Fitting an antibody to a tryptophan and its acidic neighbors

A tryptophan stands at the start of an acidic loop on the DUF3168 domain-containing protein from Nitratireductor. That loop, the strands beside it and the end of the chain form the site for an antibody Fv. All structures and outcomes here are computed, not measured, with each effect coming from a comparison of predicted interfaces.

The target sequence: MLDAAFELQKAVFGALAADVALTGALGGAKLYDLAPARTAYPYVMFGPASAHDWSTDTEEGSEHFFTVNVWSNGKGRREALQLMDRIDTVLKGSSLPVAGHQLVNLRREGSEIRFDEDLIAYHGLMRFRAVIEPV

The starting Fv: VH: DVQLQESGPSLVKPSQTLSLTCSVTGDSIAKGSWSWIRKFPGNRLEYMGYVDYKGDTNYNPSLKSRISITRDTSKNQYYLDLNSVTTEDTATYYCANRQGNYWGQGTLVTVSA VL: DIVLTQSPATLSVTPGNSVSLSCRASQSVGRSLHWYQQKSHESPRLLIKYAEFLQSGIPSRFSGSGSGTDFTLSINSVETEDFGMYFCQQRKNGQTTFGGGTKLEIK

The predicted pose of the binder on its target:
């Protein structure tokens, strides 16, 4: 289960980092587990993850929830929305190679965008659900 | 794309060993887990067991005294041996990956004197 | 052993109508319940994994639901290509078993 969660995160990161349209819109490979202080906007940060085992043995499926966070200081919501749309497209269209596992399903469960008045930036939050099983 | 094909005799005499081969193309068997399943007359399916990516096996307890599943990664093949067969072992035998995405065409094996 | 009981044994339907097939487990299998279709002279085809996840290439008229011991396969607007046998499968503790099947036939 923890091995599956780690491999899933690596696969998601790899798919997003390999997408030229996304990295171009970010101005580089600005994808972080924890963004450094003073990271220039826009950027993408992976958020909290959780996992639930669906079986009582080690050879069965599990479901994984994770978030992808977009930060943008554009004049309005457009840049954040465009980045979120691109992330959704990349992950929807990918057959993510989760090492030692098979991806059963990946779905975006929801998204929201808010303006953060303290940071003077838009925050786009995307929630994903993945189901994976061992080979 | 991954393909599986069963091969072996279609007729086996009682008390002999039923031996089948599954040839896999399109992926390495060393990276997956591979199963044998059989379908009896009357459309009843029985899961027989699998060999995993480490070469370890898991067998249906009802067959455990008679079954052996092995593999040869250099030939990209895995095998079923079922000892001491009776007419009750007459079935169509399938190879498949453990996840059930890929199946062979099936081969009918008749156990008869 | 975990016994999977499928009902009905035979289901006759006119193409265009919708049907539901039942699979009950003798003990909880969590969500580890999978559905296969097998047409005459063909190998089984995986339709649904883990109760609800439709496999690639399977028409969207197929859906699944349930957890624990009670599971349902639904087919909305049955097409002539859908006739055949349907099996449920559980894989708890590596002790895979199949249900006895439901035959879906033309009315």
């Amino acid at each position: 289960m923890l091995d599956a969660a780690f491999e899933l995160q690596k696969a998601v990161f790899g798919a997003l980092a390999a997408d030229v349209a996304l990295t171009g819109a970010l101005g580089g490979a600005k994808l972080y587990d924890l963004a450094p202080a003073r990271t220039a906007y826009p950027y993408v940060m992976f958020g909290p993850a959780s996992a639930h085992d669906w079986s009582t043995d080690t050879e069965e499926g599990s479901e994984h929830f994770f978030t992808v966070n977009v930060w943008s200081n554009g004049k309005g919501r457009r840049e954040a929305l465009q980045l979120m749309d691109r992330i959704d497209t990349v992950l929807k269209g990918s057959s993510l190679p989760v090492a030692g596992h098979q991806l059963v399903n990946l779905r975006r469960e929801g998204s929201e965008i808010r303006f953060d008045e303290d940071l003077i930036a838009y925050h786009g939050l995307m929630r994903f659900r993945a189901v994976i099983e061992p080979v | 794309d991954v393909q599986l094909q069963e091969s072996g005799p279609s007729l086996v005499k009682p008390s002999q060993t039923l031996s089948l081969t599954c040839s896999v193309t399109g992926d390495s068997i060393a990276k997956g887990s591979w199963s044998w399943i059989r379908k009896f007359p009357g459309n009843r399916l029985e899961y027989m067991g699998y060999v995993d990516y480490k070469g370890d096996t898991n067998y249906n307890p009802s067959l455990k005294s008679r079954i052996s599943i092995t593999r040869d990664t250099s030939k990209n093949q895995y095998y079923l041996d079922l000892n001491s067969v009776t007419t009750e072992d007459t079935a169509t035998y399938y190879c498949a990956n453990r996840q059930g995405n890929y199946w062979g065409q099936g081969t009918l094996v008749t156990v008869s004197a | 052993d975990i016994v999977l009981t499928q009902s009905p044994a035979t289901l006759s339907v006119t193409p265009g109508n919708s049907v539901s097939l039942s699979c009950r487990a003798s003990q909880s299998v969590g969500r580890s319940l999978h559905w296969y279709q097998q047409k005459s002279h063909e190998s089984p085809r995986l339709l649904i994994k883990y109760a609800e996840f439709l496999q690639s290439g399977i028409p969207s008229r197929f859906s699944g639901s349930g957890s624990g011991t009670d599971f349902t396969l639904s087919i909305n607007s049955v097409e002539t290509e859908d006739f055949g046998m349907y099996f449920c499968q559980q894989r708890k503790n590596g002790q895979t078993t199949f249900g006895g099947g439901t035959k879906l036939e033309i009315k």

Numbering is sequential along each chain, not by an antibody scheme. At the start, light Arg31, Tyr50 and Phe53 gather around the target's Trp54, light Lys49 and Arg91 form salt bridges with target Glu133, and the heavy chain holds the target's terminal Pro134 and Val135. This design is the current lead until a mutant improves on it.

Light Ser32Tyr with light Phe53Thr gives a large predicted loss. Ser32 in CDR-L1 hydrogen-bonds to target Glu60, while Phe53 in CDR-L2 covers target Trp54, Val104, Asn105 and Val131. The mutant cannot be placed reliably. Threonine may be too small for that mostly nonpolar patch, or tyrosine too big beside the loop.

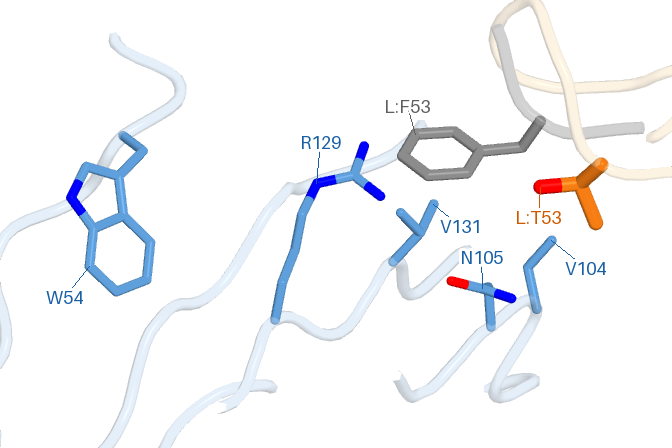
Light Phe53Thr near target Trp54, Val104 and Val131, with the old side chain gray, the new one orange and the target's residues blue. Throughout, dashed lines are the polar contacts of just the one model drawn; only those that persist from model to model count as bonds in the text.

Heavy Arg98Phe plus light Arg91Asn is strongly disfavored by the calculation. Arg98 in CDR-H3 donates hydrogen bonds to the backbone of target Pro134 and Val135, and Arg91 in CDR-L3 pairs with target Glu133. No dependable complex emerges. Removing two positive charges opposite an acidic surface is a plausible cause, though their shares cannot be separated.

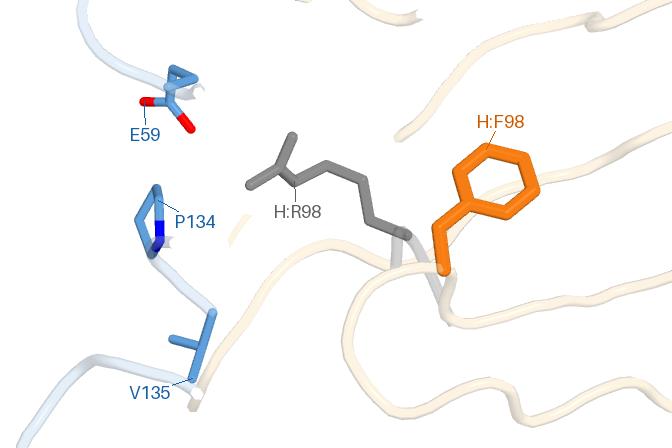
Heavy Arg98Phe, laid onto the earlier design's pose, with target Glu59, Pro134 and Val135.

With heavy Ser33Phe alone, predicted affinity decreases. The small CDR-H1 serine hydrogen-bonds to the backbone of target Val135, and the mutant's placement is uncertain. Phenylalanine has no hydroxyl to make that bond and probably crowds the end of the target chain.

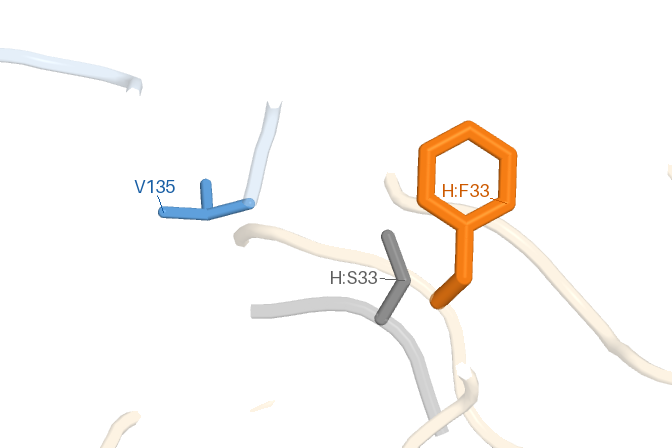
Heavy Ser33Phe beside target Val135.

Light Gly30Ser together with light Ser32Gly is predicted to bind better. Gly30 had no lasting contact, whereas Ser30 rests against target Thr56 and Asp57 and hydrogen-bonds to the aspartate. Gly32 gives up the bond to target Glu60 and only grazes Thr58 and Glu59. Light Tyr50 now lies against target Glu59, and light Gln55 bonds to the backbone of target Val104. The pair seems to reseat CDR-L1 along the acidic loop, and both swaps enter the current lead.

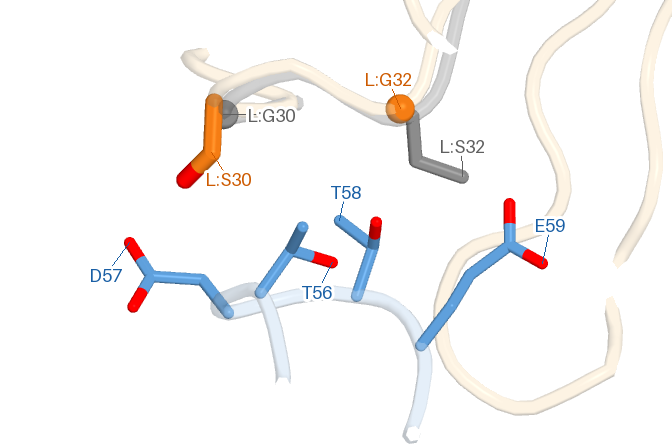
Light Gly30Ser and Ser32Gly, with the old binder laid onto the new pose, along target Thr56, Asp57, Thr58 and Glu59.

Combining light Ser30Trp and light Tyr50Arg brings a steep predicted loss. Trp30 still touches target Thr56 and Asp57 but lacks serine's hydrogen bond. Arg50 gains a salt bridge to target Glu133 and backbone bonds to Trp54 and Glu60, yet drops the tyrosine's contact with Glu59. Charge pairing apparently cannot make up for what this pair removes.

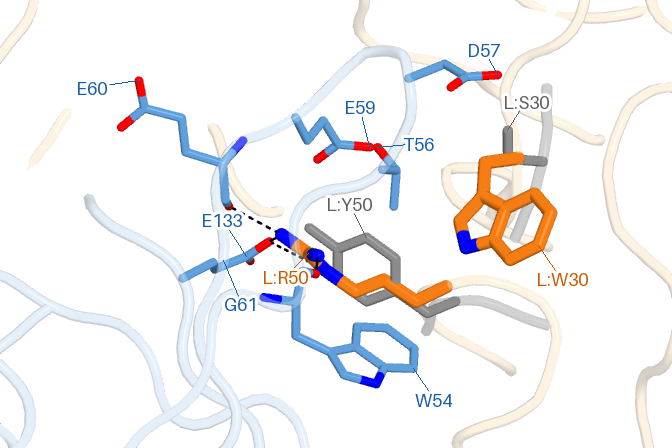
Light Tyr50Arg and Ser30Trp among target Trp54, Asp57, Glu59 and Glu133.

Heavy Arg98Lys leaves predicted affinity about the same. Arginine's hydrogen bond to the backbone of target Pro134 disappears, and lysine merely brushes Val135. That bond therefore looks dispensable, at least while the positive charge remains. The current lead keeps arginine.

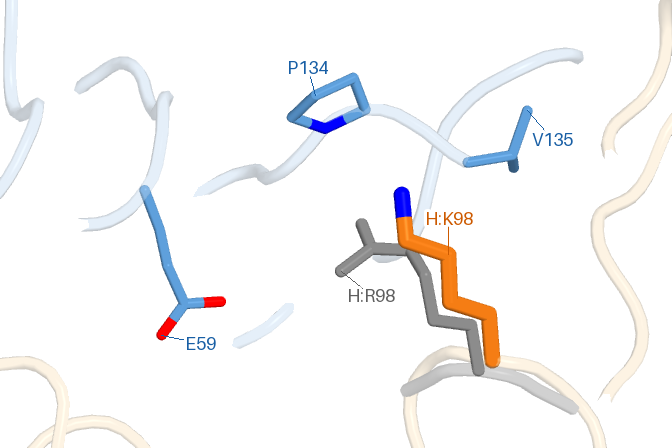
Heavy Arg98Lys near target Glu59, Pro134 and Val135.

For heavy Asn97Val with light Arg31Asn, predicted affinity decreases sharply. Asn97 in CDR-H3 only skims target Gln102, and valine makes no consistent contact. Arg31 lies along target Trp54 and Thr56, but the shorter asparagine reaches just Trp54. Heavy Gln99 and Asn101 also come away from target Gln102, and light Tyr50 from Glu59, suggesting a wider loosening that either swap could cause.

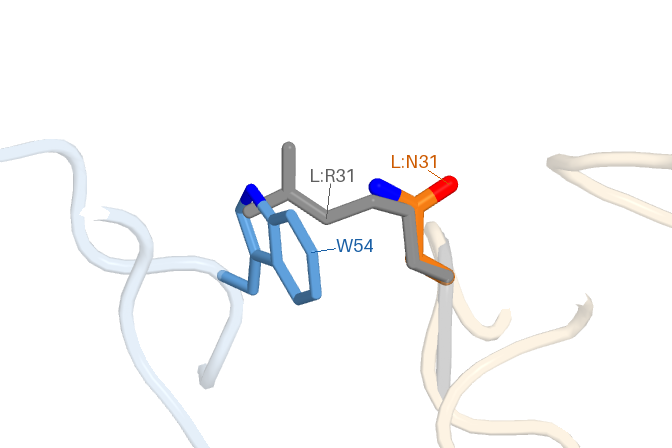
Light Arg31Asn beside target Trp54, with the old binder laid onto the new pose.

Heavy Asn101Tyr paired with light Tyr50His is predicted to bind much worse. Tyr101 keeps the contact with target Gln102 and adds a hydrogen bond to Glu133. His50 retains target Trp54 and Glu59 but loses Val104 and the hydrogen bonds to Glu59 and Glu133, perhaps because it is shorter. Heavy Arg98 and Gln99 shed contacts too. Both mutants lacking light Tyr50 fare badly, though each carries another swap.

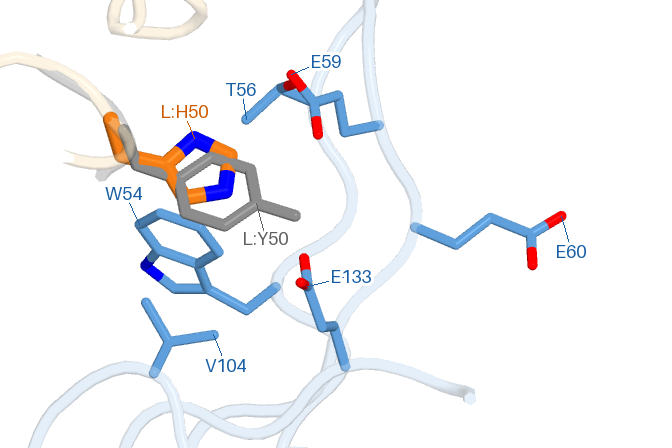
Light Tyr50His among target Trp54, Glu59, Val104 and Glu133.

The calculation heavily disfavors heavy Gln99Glu with light Phe53Glu. Gln99 in CDR-H3 touches target Gln102, Glu133 and Val135 and bonds to the Pro134 backbone, while Phe53 covers the patch by Trp54. The prediction settles on no trustworthy arrangement. One new carboxylate would probably repel target Glu133, and the other would face nonpolar side chains.

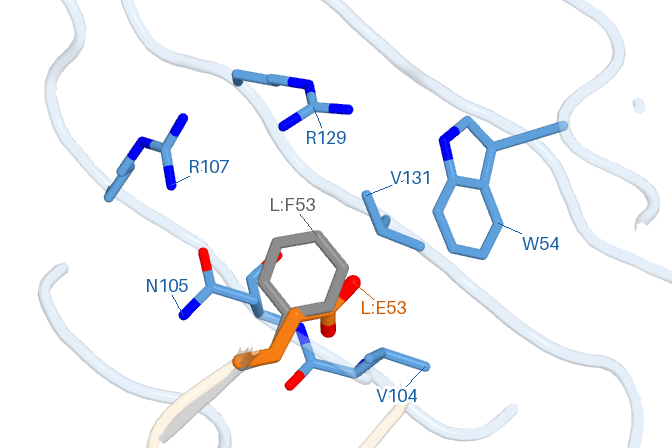
Light Phe53Glu, laid onto the earlier design's pose, near target Trp54, Val104, Asn105 and Val131.

Light Lys49Leu, a framework swap, yields a predicted gain. Lysine leans on target Val104 and forms a salt bridge with Glu133; leucine keeps only the Val104 contact. Heavy Gln99 rearranges, leaving target Pro134 and Val135 to hydrogen-bond with Glu133 and the Leu103 backbone. A nonpolar side chain likely suits the valine better, while the glutamate still has other partners. Leu49 joins the current lead.

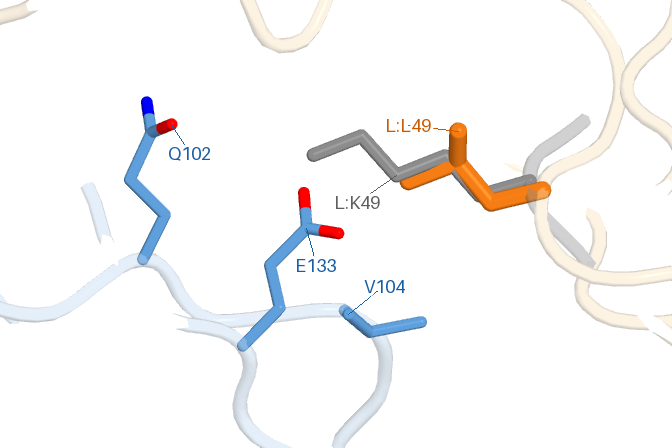
Light Lys49Leu with target Gln102, Val104 and Glu133.

A large predicted loss follows heavy Gln99Tyr with light Arg31Met. Gln99 was making those new bonds to target Leu103 and Glu133, and Arg31 was lying against target Trp54. The mutant has no convincing docked position. Tyrosine may not fit where the slim amide does, and methionine lacks the charge that can favor arginine beside an aromatic ring.

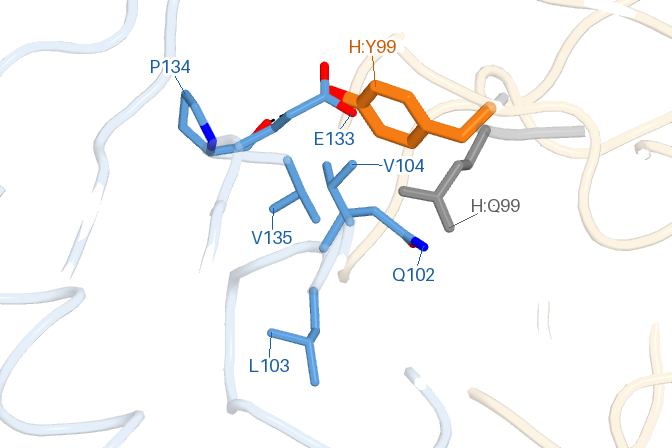
Heavy Gln99Tyr among target Gln102, Leu103, Glu133 and Val135.

With heavy Asp56Lys and light Gln55Met, predicted affinity increases. Heavy position 56 in CDR-H2 makes no persistent contact before or after, and Met55 in CDR-L2 loses glutamine's bond to the backbone of target Val104. The contacts do not explain the gain. A more positive binder might suit this acidic site, but that is a guess. Both swaps are carried forward.

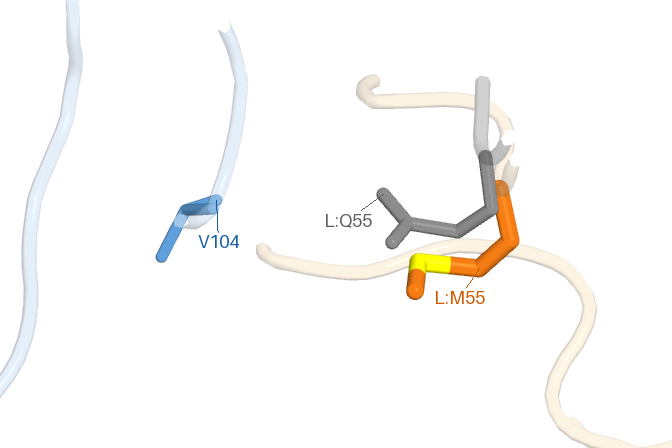
Light Gln55Met near target Val104.

Light Val29Ser is predicted to bind worse. Both side chains touch target Thr58, and light Ser30 even gains a backbone hydrogen bond to target Asp57, so the contacts offer no clear reason. Valine's nonpolar bulk may help hold CDR-L1 in shape.

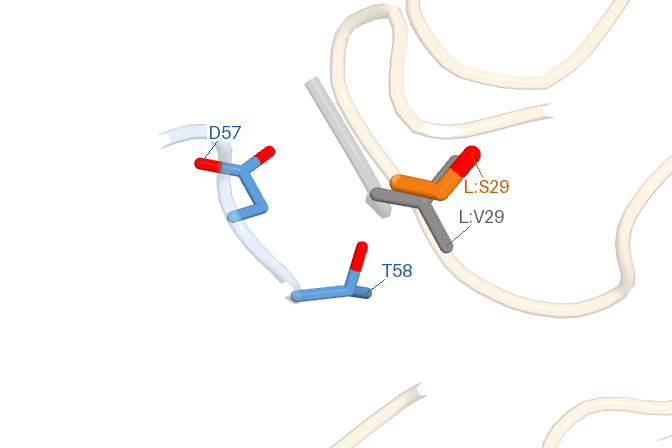
Light Val29Ser beside target Asp57 and Thr58.

Light Ser30Gly with light Phe53Tyr lowers predicted affinity greatly. Tyr53 touches the same target residues as phenylalanine, but Gly30 abandons target Thr56 and Asp57. Light Ser28 also loses its bond to Asp57, light Val29 leaves target Thr58, and heavy Gln99 lets go of target Leu103. This points toward the loosened CDR-L1, although a cost from the added hydroxyl cannot be excluded.

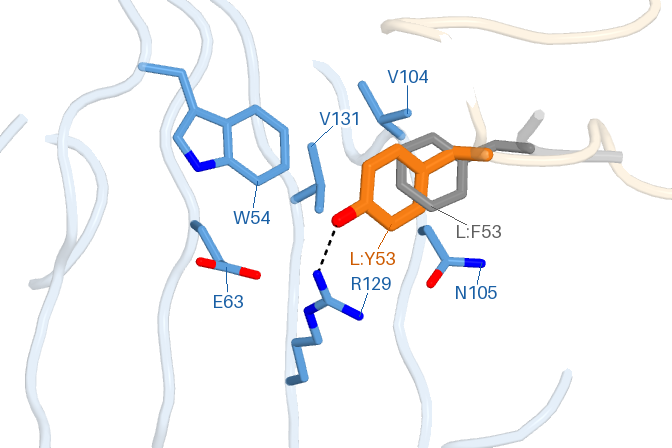
Light Phe53Tyr against target Trp54, Val104, Asn105 and Val131.

Light Arg91His is strongly disfavored by the calculation. In the current lead, Arg91 forms salt bridges with both target Glu59 and Glu133; with histidine, the complex cannot be modelled with confidence. Shorter and mostly uncharged, histidine presumably cannot link the two carboxylates. This single swap also suggests that losing Arg91 contributed to the earlier result with asparagine there.

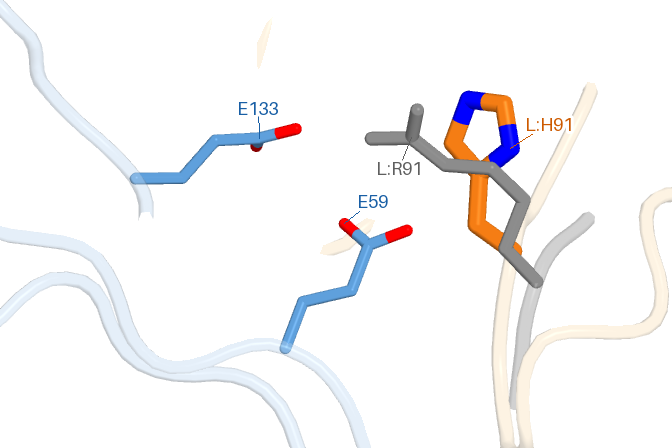
Light Arg91His with target Glu59 and Glu133.

The best design overall carries light Gly30Ser, Ser32Gly, Lys49Leu and Gln55Met, plus heavy Asp56Lys. It is predicted to bind far better than the starting Fv, and its interface is modelled with confidence.

The final Fv: VH: DVQLQESGPSLVKPSQTLSLTCSVTGDSIAKGSWSWIRKFPGNRLEYMGYVDYKGKTNYNPSLKSRISITRDTSKNQYYLDLNSVTTEDTATYYCANRQGNYWGQGTLVTVSA VL: DIVLTQSPATLSVTPGNSVSLSCRASQSVSRGLHWYQQKSHESPRLLILYAEFLMSGIPSRFSGSGSGTDFTLSINSVETEDFGMYFCQQRKNGQTTFGGGTKLEIK

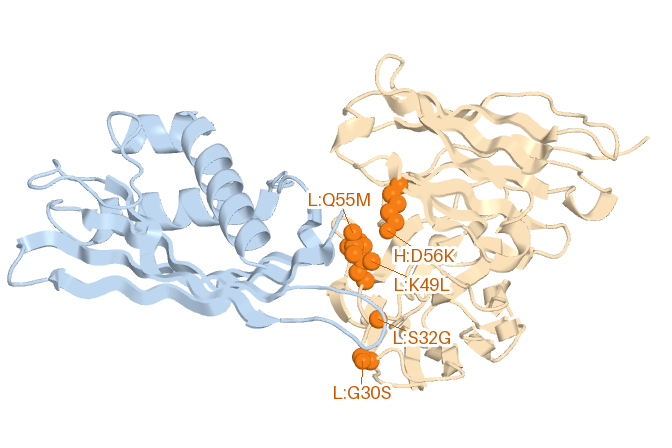
The whole final complex, with the target pale blue, the binder pale orange and the side chains that differ from the start as orange spheres.

For this target, the predictions favor positive charge and hydrogen-bond donors at the glutamates. Light Arg91 spans target Glu59 and Glu133, light Tyr50 bonds to both, and heavy Gln99 bonds to Glu133 and the Leu103 backbone. Over target Trp54, Val104 and Val131 they favor broad or nonpolar side chains, with light Tyr50 and Phe53 supplying rings and Leu49 beating lysine despite the lost salt bridge. Along the loop they favor light Val29 by target Thr58, Ser30 by Asp57, the long Arg31 by Trp54 and a small residue at light 32. A small polar heavy Ser33 suits target Val135, while heavy 98 tolerates arginine or lysine.

The clearest things to avoid, by these predictions, are histidine at light 91, serine at light 29 and phenylalanine at heavy 33. Replacing the rings at light 50 and 53, altering light Arg31 or heavy Gln99, and dropping the hydroxyl at light 30 also look costly, though that evidence comes only from paired swaps.